# Changing a minibinder against Transposase IS200 like

The target is Transposase IS200 like, from Algoriphagus.

Target sequence: MRHSHSDIWTHLVFSTKGHKPSIDSLKVDIIKQGLGDFIASIPDQHGTFCVLVDHFHMLIKLPENLSVNQLAEQIQELISQRLRQEGFDPDTLEWDSDYHAHSVSLNRLSMEKSLIERQDIKHKEISLKEELKFLGL

Starting binder sequence: SAQRERDAAVSRLFDLLMEAREKGLDAAEAYLRGRTPEGFSAELLEVMALFSPEDLRDAESLFRAWWEGDPEAFGADARRQ

This is the structural model for those sequences.
Amino acid sequence: MRHSHSDIWTHLVFSTKGHKPSIDSLKVDIIKQGLGDFIASIPDQHGTFCVLVDHFHMLIKLPENLSVNQLAEQIQELISQRLRQEGFDPDTLEWDSDYHAHSVSLNRLSMEKSLIERQDIKHKEISLKEELKFLGL
Amino acid sequence: SAQRERDAAVSRLFDLLMEAREKGLDAAEAYLRGRTPEGFSAELLEVMALFSPEDLRDAESLFRAWWEGDPEAFGADARRQ
Repeated sequence: MRHSHSDIWTHLVFSTKGHKPSIDSLKVDIIKQGLGDFIASIPDQHGTFCVLVDHFHMLIKLPENLSVNQLAEQIQELISQRLRQEGFDPDTLEWDSDYHAHSVSLNRLSMEKSLIERQDIKHKEISLKEELKFLGL
Repeated sequence: SAQRERDAAVSRLFDLLMEAREKGLDAAEAYLRGRTPEGFSAELLEVMALFSPEDLRDAESLFRAWWEGDPEAFGADARRQ
């Protein structure tokens, strides 16, 4: 058994090109399944994610054998492959080539995880509030 | 496990902070200043007391950034300026 230890956590954000709301409900499900399978394929990985209409968040322990850029590339390729397998034309959903990543300290991990998991709740509440304001209610 | 318990406590804290914010109350900020506005539930006070002041300040800061910013802003936003 090796005794090397790495406990580095990254919060990654991937956006659609031009922030277009191109991730419809069918694509959301495909992406969620793919991210879940990716996490499950890595021993002792316990990441989390949230998928929205124009971006997705992923909190994941950096695999010891990958740079952050290599991890991001693997995630992007996985998602692209899953969408092609389901018959979606690559031109209907394009990804920004730039991604965002930052480290998350261990003492903040639970907090970051919890807020990532709540992203869709926040978007629902803001959208409804804006809709009611538009309707004058 | 200790990690699952911390995850649950954090999750409950944020649920309660969201409920308070919907009523216009910055509950963690008020608590850290030693105030207990009438909008505080007993559960919210109990949950906040589980955290050290340092952890609660971190949680309040992150929650505020999350609540007030776009989804990419809390802790990391490459698209701001």

All structures and binding effects described here are predicted by computer, and none has been measured in a laboratory.

## Step 1: Arg6Pro, Phe14Arg and Asp55Glu

In the binder's first helix, Arg6 hydrogen-bonds to the backbone of target Asn107, and Phe14 rests on target Met111, Ser114, Leu115 and Arg118. Binder Asp55, in helix 4, grazes target Asn107 and Met111. What happens when they become proline, arginine and glutamate, respectively?

Prediction: The variant ranks far lower than the starting design, which remains the running best. No reliable bound arrangement emerges. Proline may disrupt the helix, and arginine may put charge on a greasy surface, but their effects cannot be separated here.

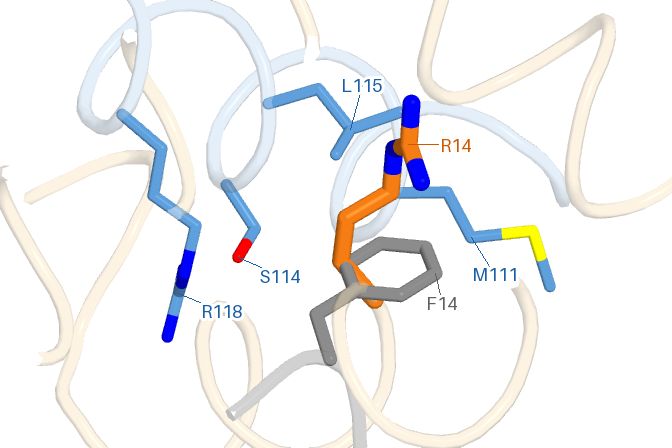
Phe14Arg overlaid on the earlier pose, with the old side chain gray, the new one orange, and target Met111, Ser114, Leu115 and Arg118 blue. Each close-up shows one of several predicted models, with close polar atoms joined by dashes; the text counts only contacts that most of the models share.

## Step 2: Ser11Tyr

Binder Ser11, in helix 1, hydrogen-bonds to target Arg118 through both its backbone and its side chain. How does tyrosine, with its hydroxyl on a large ring, compare?

Prediction: It gives a much poorer predicted binder and is dropped. Tyr11 leans on target Ser114, hydrogen-bonds to Glu117 and keeps only the backbone bond to Arg118. The binder shifts, and its Gln3 loses a hydrogen bond to target Ser110, suggesting that the ring is too bulky.

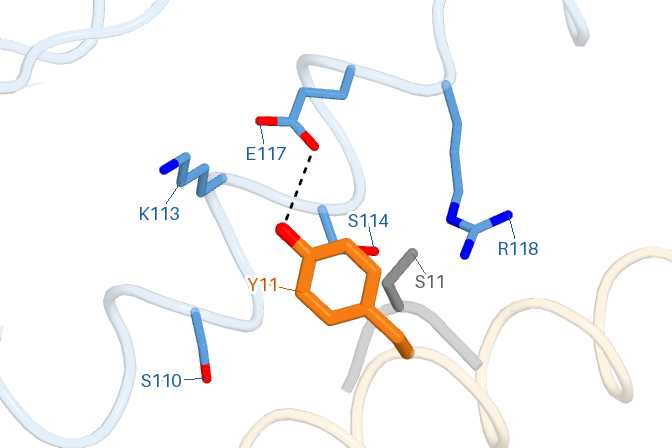
Ser11Tyr beside target Ser110, Lys113, Ser114, Glu117 and Arg118.

## Step 3: Glu22Asp

Farther along helix 1, binder Glu22 lies near target Glu125, another negative charge. Does shortening it to aspartate matter?

Prediction: The design ranks about the same, and Glu22 stays. Asp22 has no lasting contact with the target, so any repulsion it relieves is probably minor.

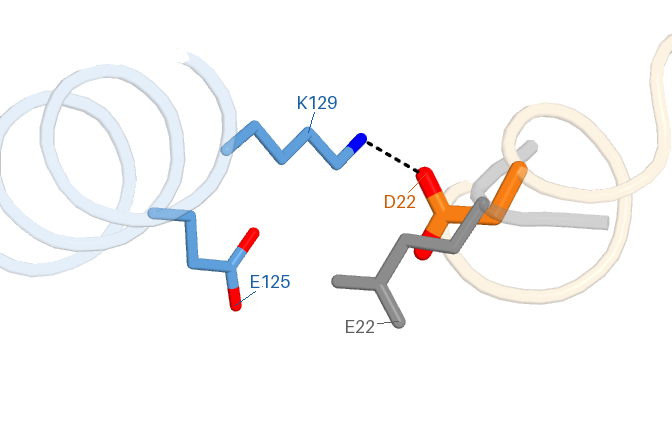
Glu22Asp with target Glu125 and Lys129.

## Step 4: Ser11Asp

Binder Ser11 offers target Arg118 a neutral hydroxyl as well as a backbone hydrogen bond. What does a negative charge do at this position?

Prediction: Predicted binding is stronger, and this becomes the running best. Asp11 keeps the backbone bond, forms a salt bridge with target Arg118 and hydrogen-bonds to Ser114. Elsewhere, the backbone of binder Gly75 gains a bond to target His100. Pairing charges with little added bulk seems to outweigh the nearness of the target's negative Glu117.

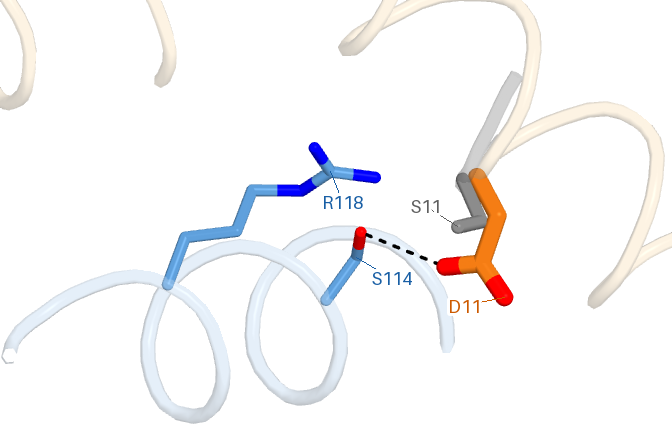
Ser11Asp with target Ser114 and Arg118.

## Step 5: Phe14Leu, Phe63Pro and Phe74Gln

Binder Phe14 covers the patch around target Met111 and Leu115, while binder Phe63, in helix 4, just brushes that leucine. In helix 5, binder Phe74 lies against target His11, Leu115, Ile116 and Gln119. What follows from exchanging these rings for leucine, proline and glutamine?

Prediction: Together the changes are predicted to be very harmful, and none is kept. The binder cannot be placed with confidence. Lost nonpolar surface and a proline within helix 4 are both plausible causes.

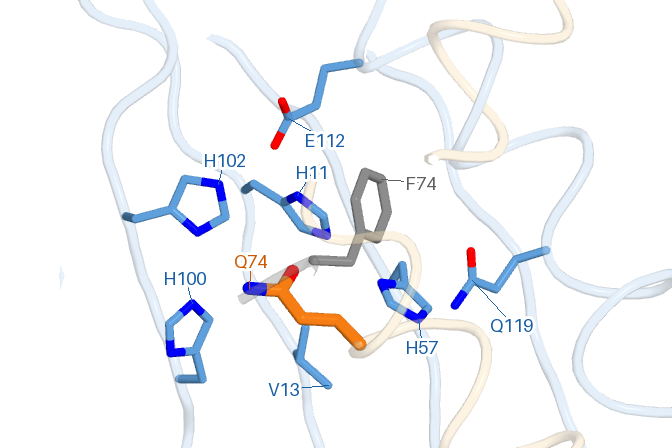
Phe74Gln overlaid on the earlier pose, among target residues including His11, His57, Glu112 and Gln119.

## Step 6: Asp11Pro, Thr36Glu and Phe74Tyr

Binder Asp11 bonds to target Ser114 and Arg118, binder Thr36 sits in a loop without a regular target partner, and binder Phe74 touches target His11, Leu115, Ile116 and Gln119. How does the design fare with proline, glutamate and tyrosine in their places?

Prediction: It ranks lower, so the running best stands. The pose moves, Pro11 retains only the backbone bond to target Arg118, Tyr74 touches only target His11, and Glu36 stays uninvolved. The lost salt bridge, helix strain or the ring's new hydroxyl could each contribute.

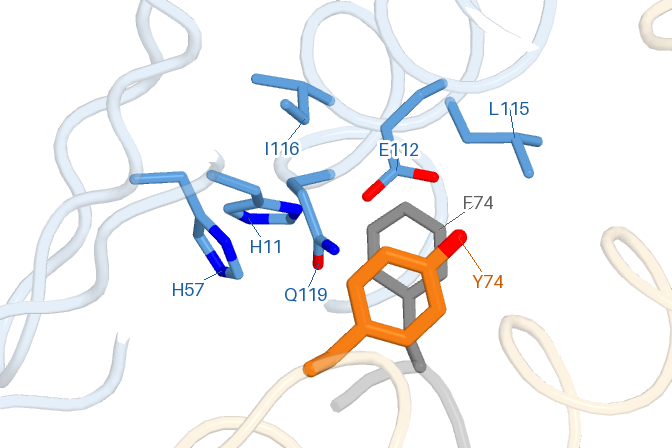
Phe74Tyr with target His11, His57, Glu112, Leu115, Ile116 and Gln119.

## Step 7: Ala59Phe

In helix 4, the methyl group of binder Ala59 meets target Met111. What is the effect of a much larger nonpolar side chain?

Prediction: Predicted binding is far weaker, and alanine stays. Phe59 still meets target Met111, while binder Gly75 loses its bond to target His100. These contacts hardly explain so large a drop, though crowding is a possibility.

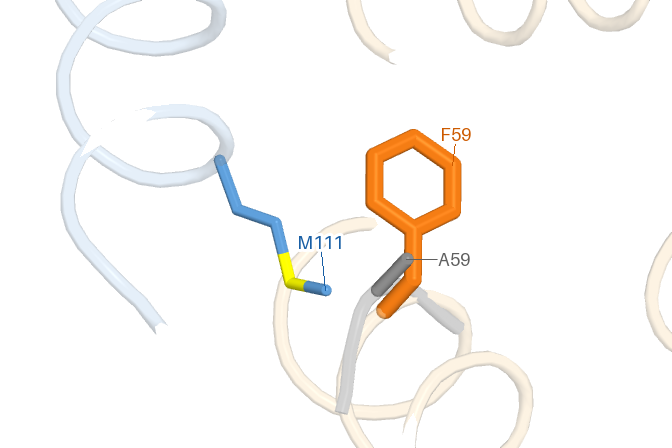
Ala59Phe next to target Met111.

## Step 8: Asp7Tyr

Binder Asp7, early in helix 1, hydrogen-bonds to target Ser110. How does the longer, aromatic tyrosine do here?

Prediction: The variant ranks far lower and is set aside. Tyr7 spreads over target Ser110, Lys113 and Ser114 and hydrogen-bonds to Glu117. However, the bonds from binder positions 3 and 7 to target Ser110 disappear, as does the one from binder Gly75 to target His100. The wider contact apparently cannot replace these polar links.

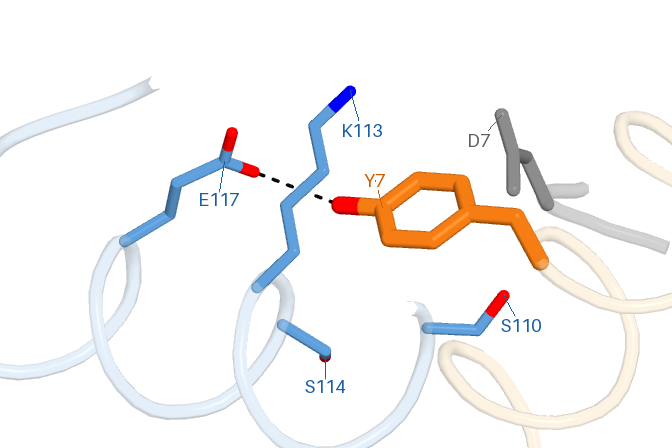
Asp7Tyr with target Ser110, Lys113, Ser114 and Glu117.

## Step 9: Gly69Met, Asp77Asn and Arg79Tyr

Gly69, in a binder loop, only skims target Lys122. Binder Asp77 and Arg79, in helix 5, have no consistent target partners. What comes of substituting methionine, asparagine and tyrosine?

Prediction: The set is predicted to be harmless but brings no clear gain, and it is not carried forward. Met69 likewise skims target Lys122, and the other two remain unengaged, which probably explains the indifference.

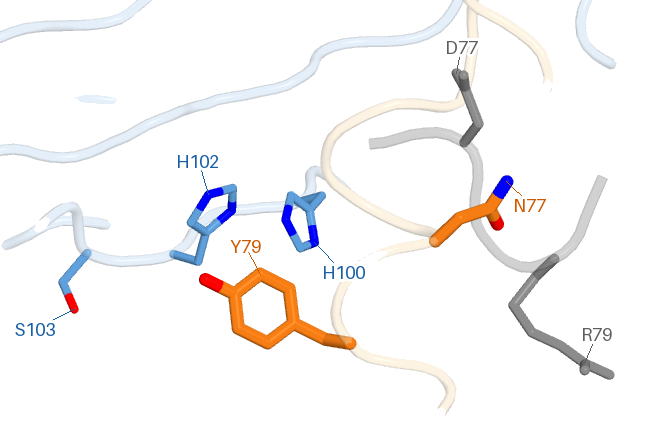
Arg79Tyr and Asp77Asn with target His100, His102 and Ser103, the old binder overlaid on the new pose.

## Step 10: Trp66Tyr

Binder Trp66, in helix 4, nestles against target Leu115, Arg118 and Lys122, and hydrogen-bonds to Gln119 and the Leu115 backbone. What happens with tyrosine, another aromatic hydrogen-bond donor?

Prediction: The result is a far poorer predicted binder with no dependable pose, so Trp66 is retained. Tyrosine's smaller ring and differently placed donor probably cannot reproduce tryptophan's combination of packing and bonding.

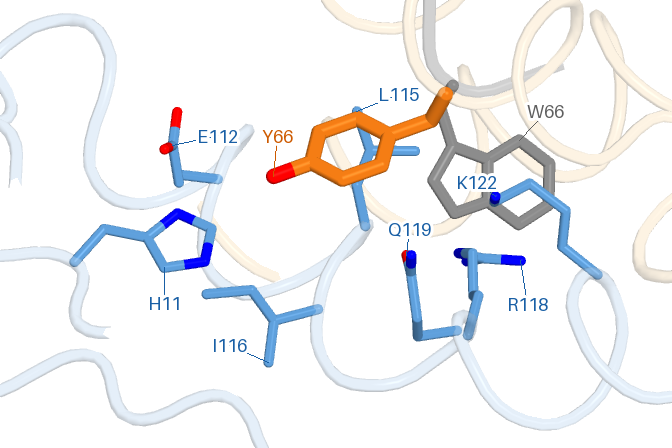
Trp66Tyr overlaid on the earlier pose, near target residues including Leu115, Arg118, Gln119 and Lys122.

## Step 11: Phe14Ala

The ring of binder Phe14 spans target Met111, Ser114, Leu115 and Arg118. What if it is trimmed to alanine, a residue well suited to helices?

Prediction: Predicted binding is much weaker, and the change is discarded. No convincing complex forms. Because this change comes alone, it suggests that the ring supplies packing on which the interface depends.

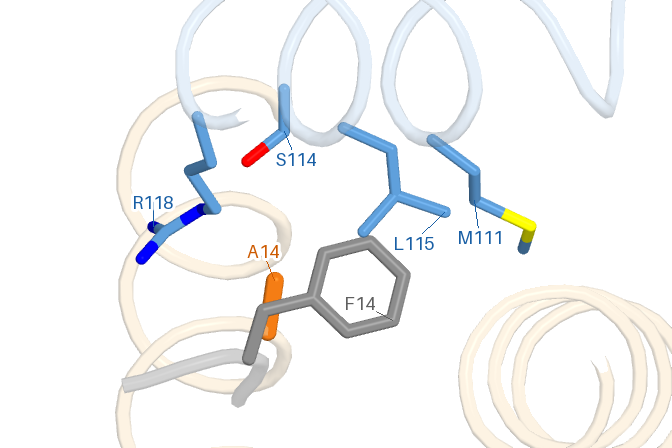
Phe14Ala overlaid on the earlier pose, with target Met111, Ser114, Leu115 and Arg118.

## Step 12: Ala59Lys

Binder Ala59 has one target partner, the nonpolar Met111. How does a long, flexible, positively charged lysine compare?

Prediction: It ranks far lower, with the binder's placement left uncertain, and alanine again stays. Charge may be unwelcome beside target Met111 and Arg108, but since uncharged phenylalanine also fares badly, limited room is the simpler inference.

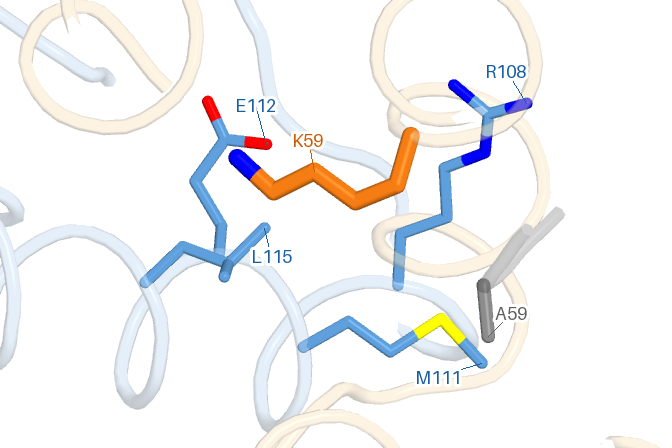
Ala59Lys overlaid on the earlier pose, with target Arg108, Met111, Glu112 and Leu115.

## Step 13: Phe14Trp

Binder Phe14 presents a single ring to target Met111, Ser114, Leu115 and Arg118. What does tryptophan's double ring do there?

Prediction: The change is predicted to be very harmful and is not kept. It yields no trustworthy pose to inspect. With both alanine and tryptophan ranking far below phenylalanine, the site appears to require a particular size and shape.

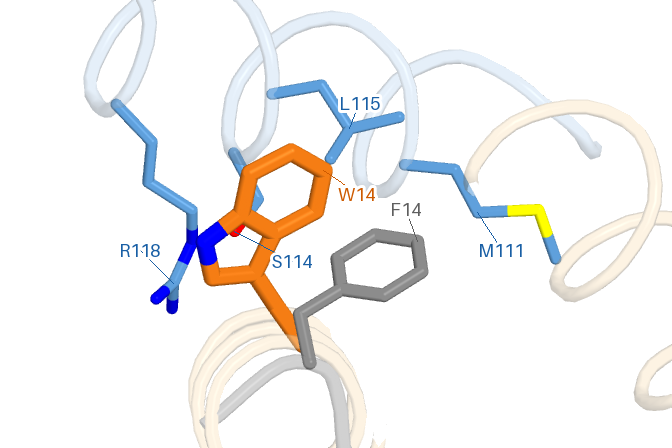
Phe14Trp overlaid on the earlier pose, facing target Met111, Ser114, Leu115 and Arg118.

## Step 14: Arg6Phe

Binder Arg6 reaches from helix 1 to hydrogen-bond with the backbone of target Asn107. What results from trading its charged side chain for an aromatic ring?

Prediction: This is a better predicted binder and the new running best. Phe6 gives up the hydrogen bond and settles on target Ser110. Binder Asp11 gains packing against target Arg118 as binder Phe14 loses it, and binder Phe74 picks up target His57. The ring's packing may be worth more than a bond from a flexible arginine.

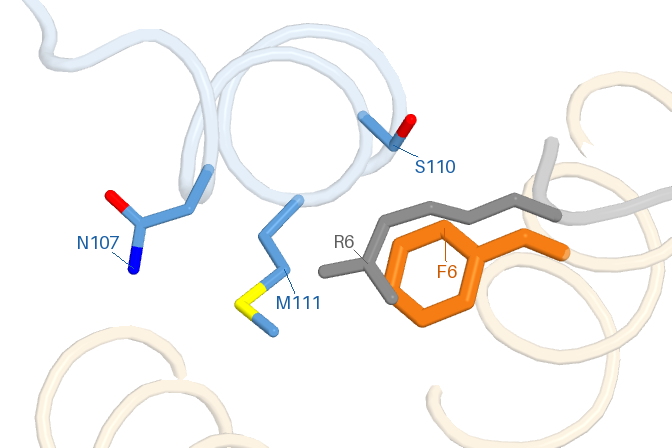
Arg6Phe with target Asn107, Ser110 and Met111.

## Step 15: Glu22Gly

Binder Glu22 still sits close to the like charge of target Glu125. What if its side chain is removed altogether?

Prediction: Predicted binding is essentially unchanged, and the running best keeps Glu22. Gly22 makes no persistent contact, while binder Arg21 gains a salt bridge to target Glu125. Taken with the aspartate result, this suggests that position 22 matters little.

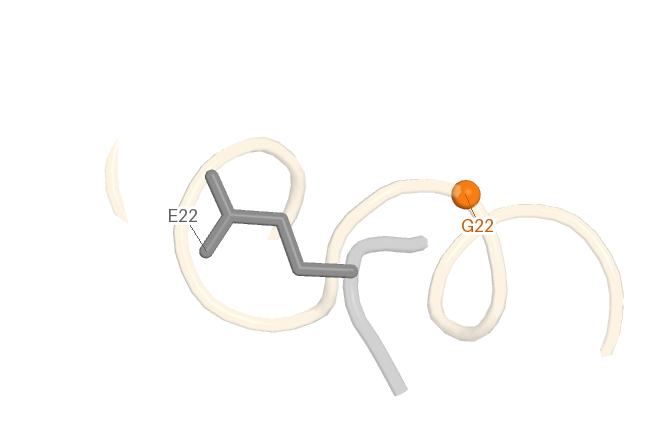
Glu22Gly, with the old binder overlaid on the new pose and no target residue near enough to draw.

## Step 16: Pro71Leu, Asp77Ile and Ala78Ser

In the running best, Pro71, Asp77 and Ala78 lie in helix 5 without any steady hold on the target. How does the design respond to leucine, isoleucine and serine there?

Prediction: It ranks higher, and all three changes enter the running best. In a shifted pose, Leu71 lies against target Val13 and His100, and the backbones of Ile77 and Ser78 hydrogen-bond to target Arg108. Ser78 also bonds to target Glu112 and, backbone to backbone, to Ser105. Binder Phe74 trades target His57 and Ile116 for His102. The broader interface probably helps, though no single change can be credited.

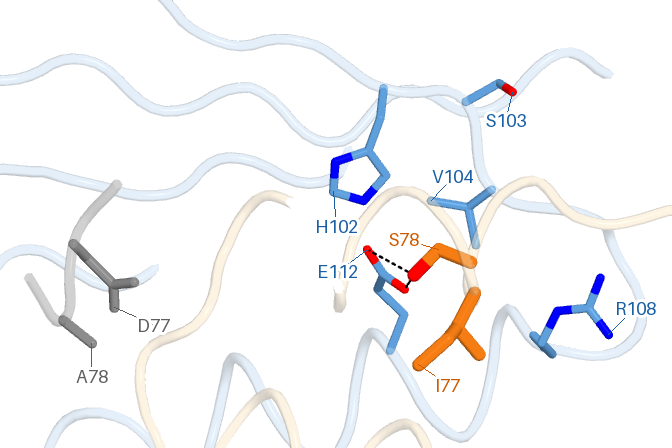
Ala78Ser and Asp77Ile with target His102, Ser103, Val104, Arg108 and Glu112, the old binder overlaid on the new pose.

## Step 17: Val10Ile, Glu43Asp and Gly69Asn

Binder Val10, in helix 1, sits against target Ser110 and Met111. Binder Glu43, in helix 3, has no regular target contact, and the loop's Gly69 lightly touches target Lys122. What do isoleucine, aspartate and asparagine do in these places?

Prediction: Predicted binding is far weaker, and the changes are dropped. Ile10 merely grazes target Arg108, and Asp43 remains uninvolved. Asn69 hydrogen-bonds to target Arg118, which loses its packing with binder Asp11 and Met18. A poor fit at position 10 or disturbance around that arginine could be responsible.

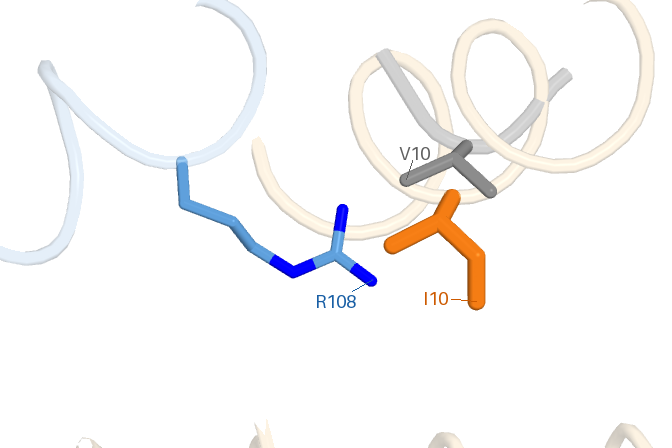
Val10Ile with target Arg108, the old binder overlaid on the new pose.

## The overall best design

The best design comes from step 16. It carries Arg6Phe, Ser11Asp, Pro71Leu, Asp77Ile and Ala78Ser, ranks far higher than the starting design, and has a confidently predicted interface.

Final binder sequence: SAQREFDAAVDRLFDLLMEAREKGLDAAEAYLRGRTPEGFSAELLEVMALFSPEDLRDAESLFRAWWEGDLEAFGAISRRQ

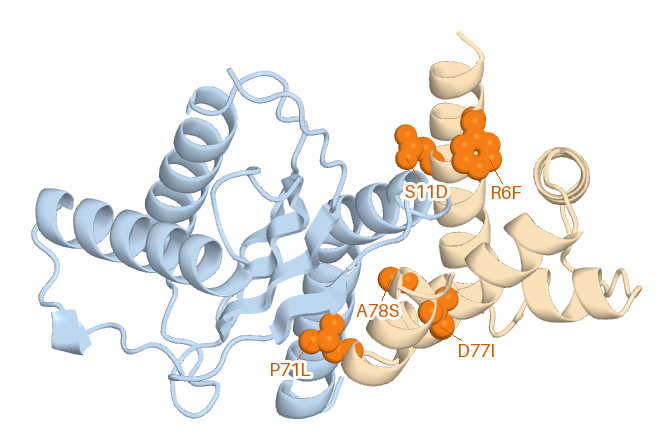
The whole final complex, with the target pale blue, the binder pale orange, and side chains that differ from the start as orange spheres.

## What this target wants from a binder

The predictions favor a closely fitted nonpolar core over target Met111 and Leu115. Single changes support phenylalanine at binder position 14, a small alanine at 59 and tryptophan at 66. Binder Val10 and Phe74 also belong to this core, although they are only ever changed alongside other residues.

Around the core, the predictions favor phenylalanine at binder position 6 and short acidic side chains at 7 and 11, which bond to target Ser110 and Arg118, respectively. They also favor binder Leu71, Ile77 and Ser78 as a group, adding packing on the target's strands and hydrogen bonds to its Ser105, Arg108 and Glu112. Binder position 22 appears tolerant.

The changes to avoid, on this computed evidence, are resizing the rings at binder positions 14 and 66, enlarging position 59, and placing bulky tyrosine at 7 or 11. New prolines within helices also look risky, though they appear only in combined changes.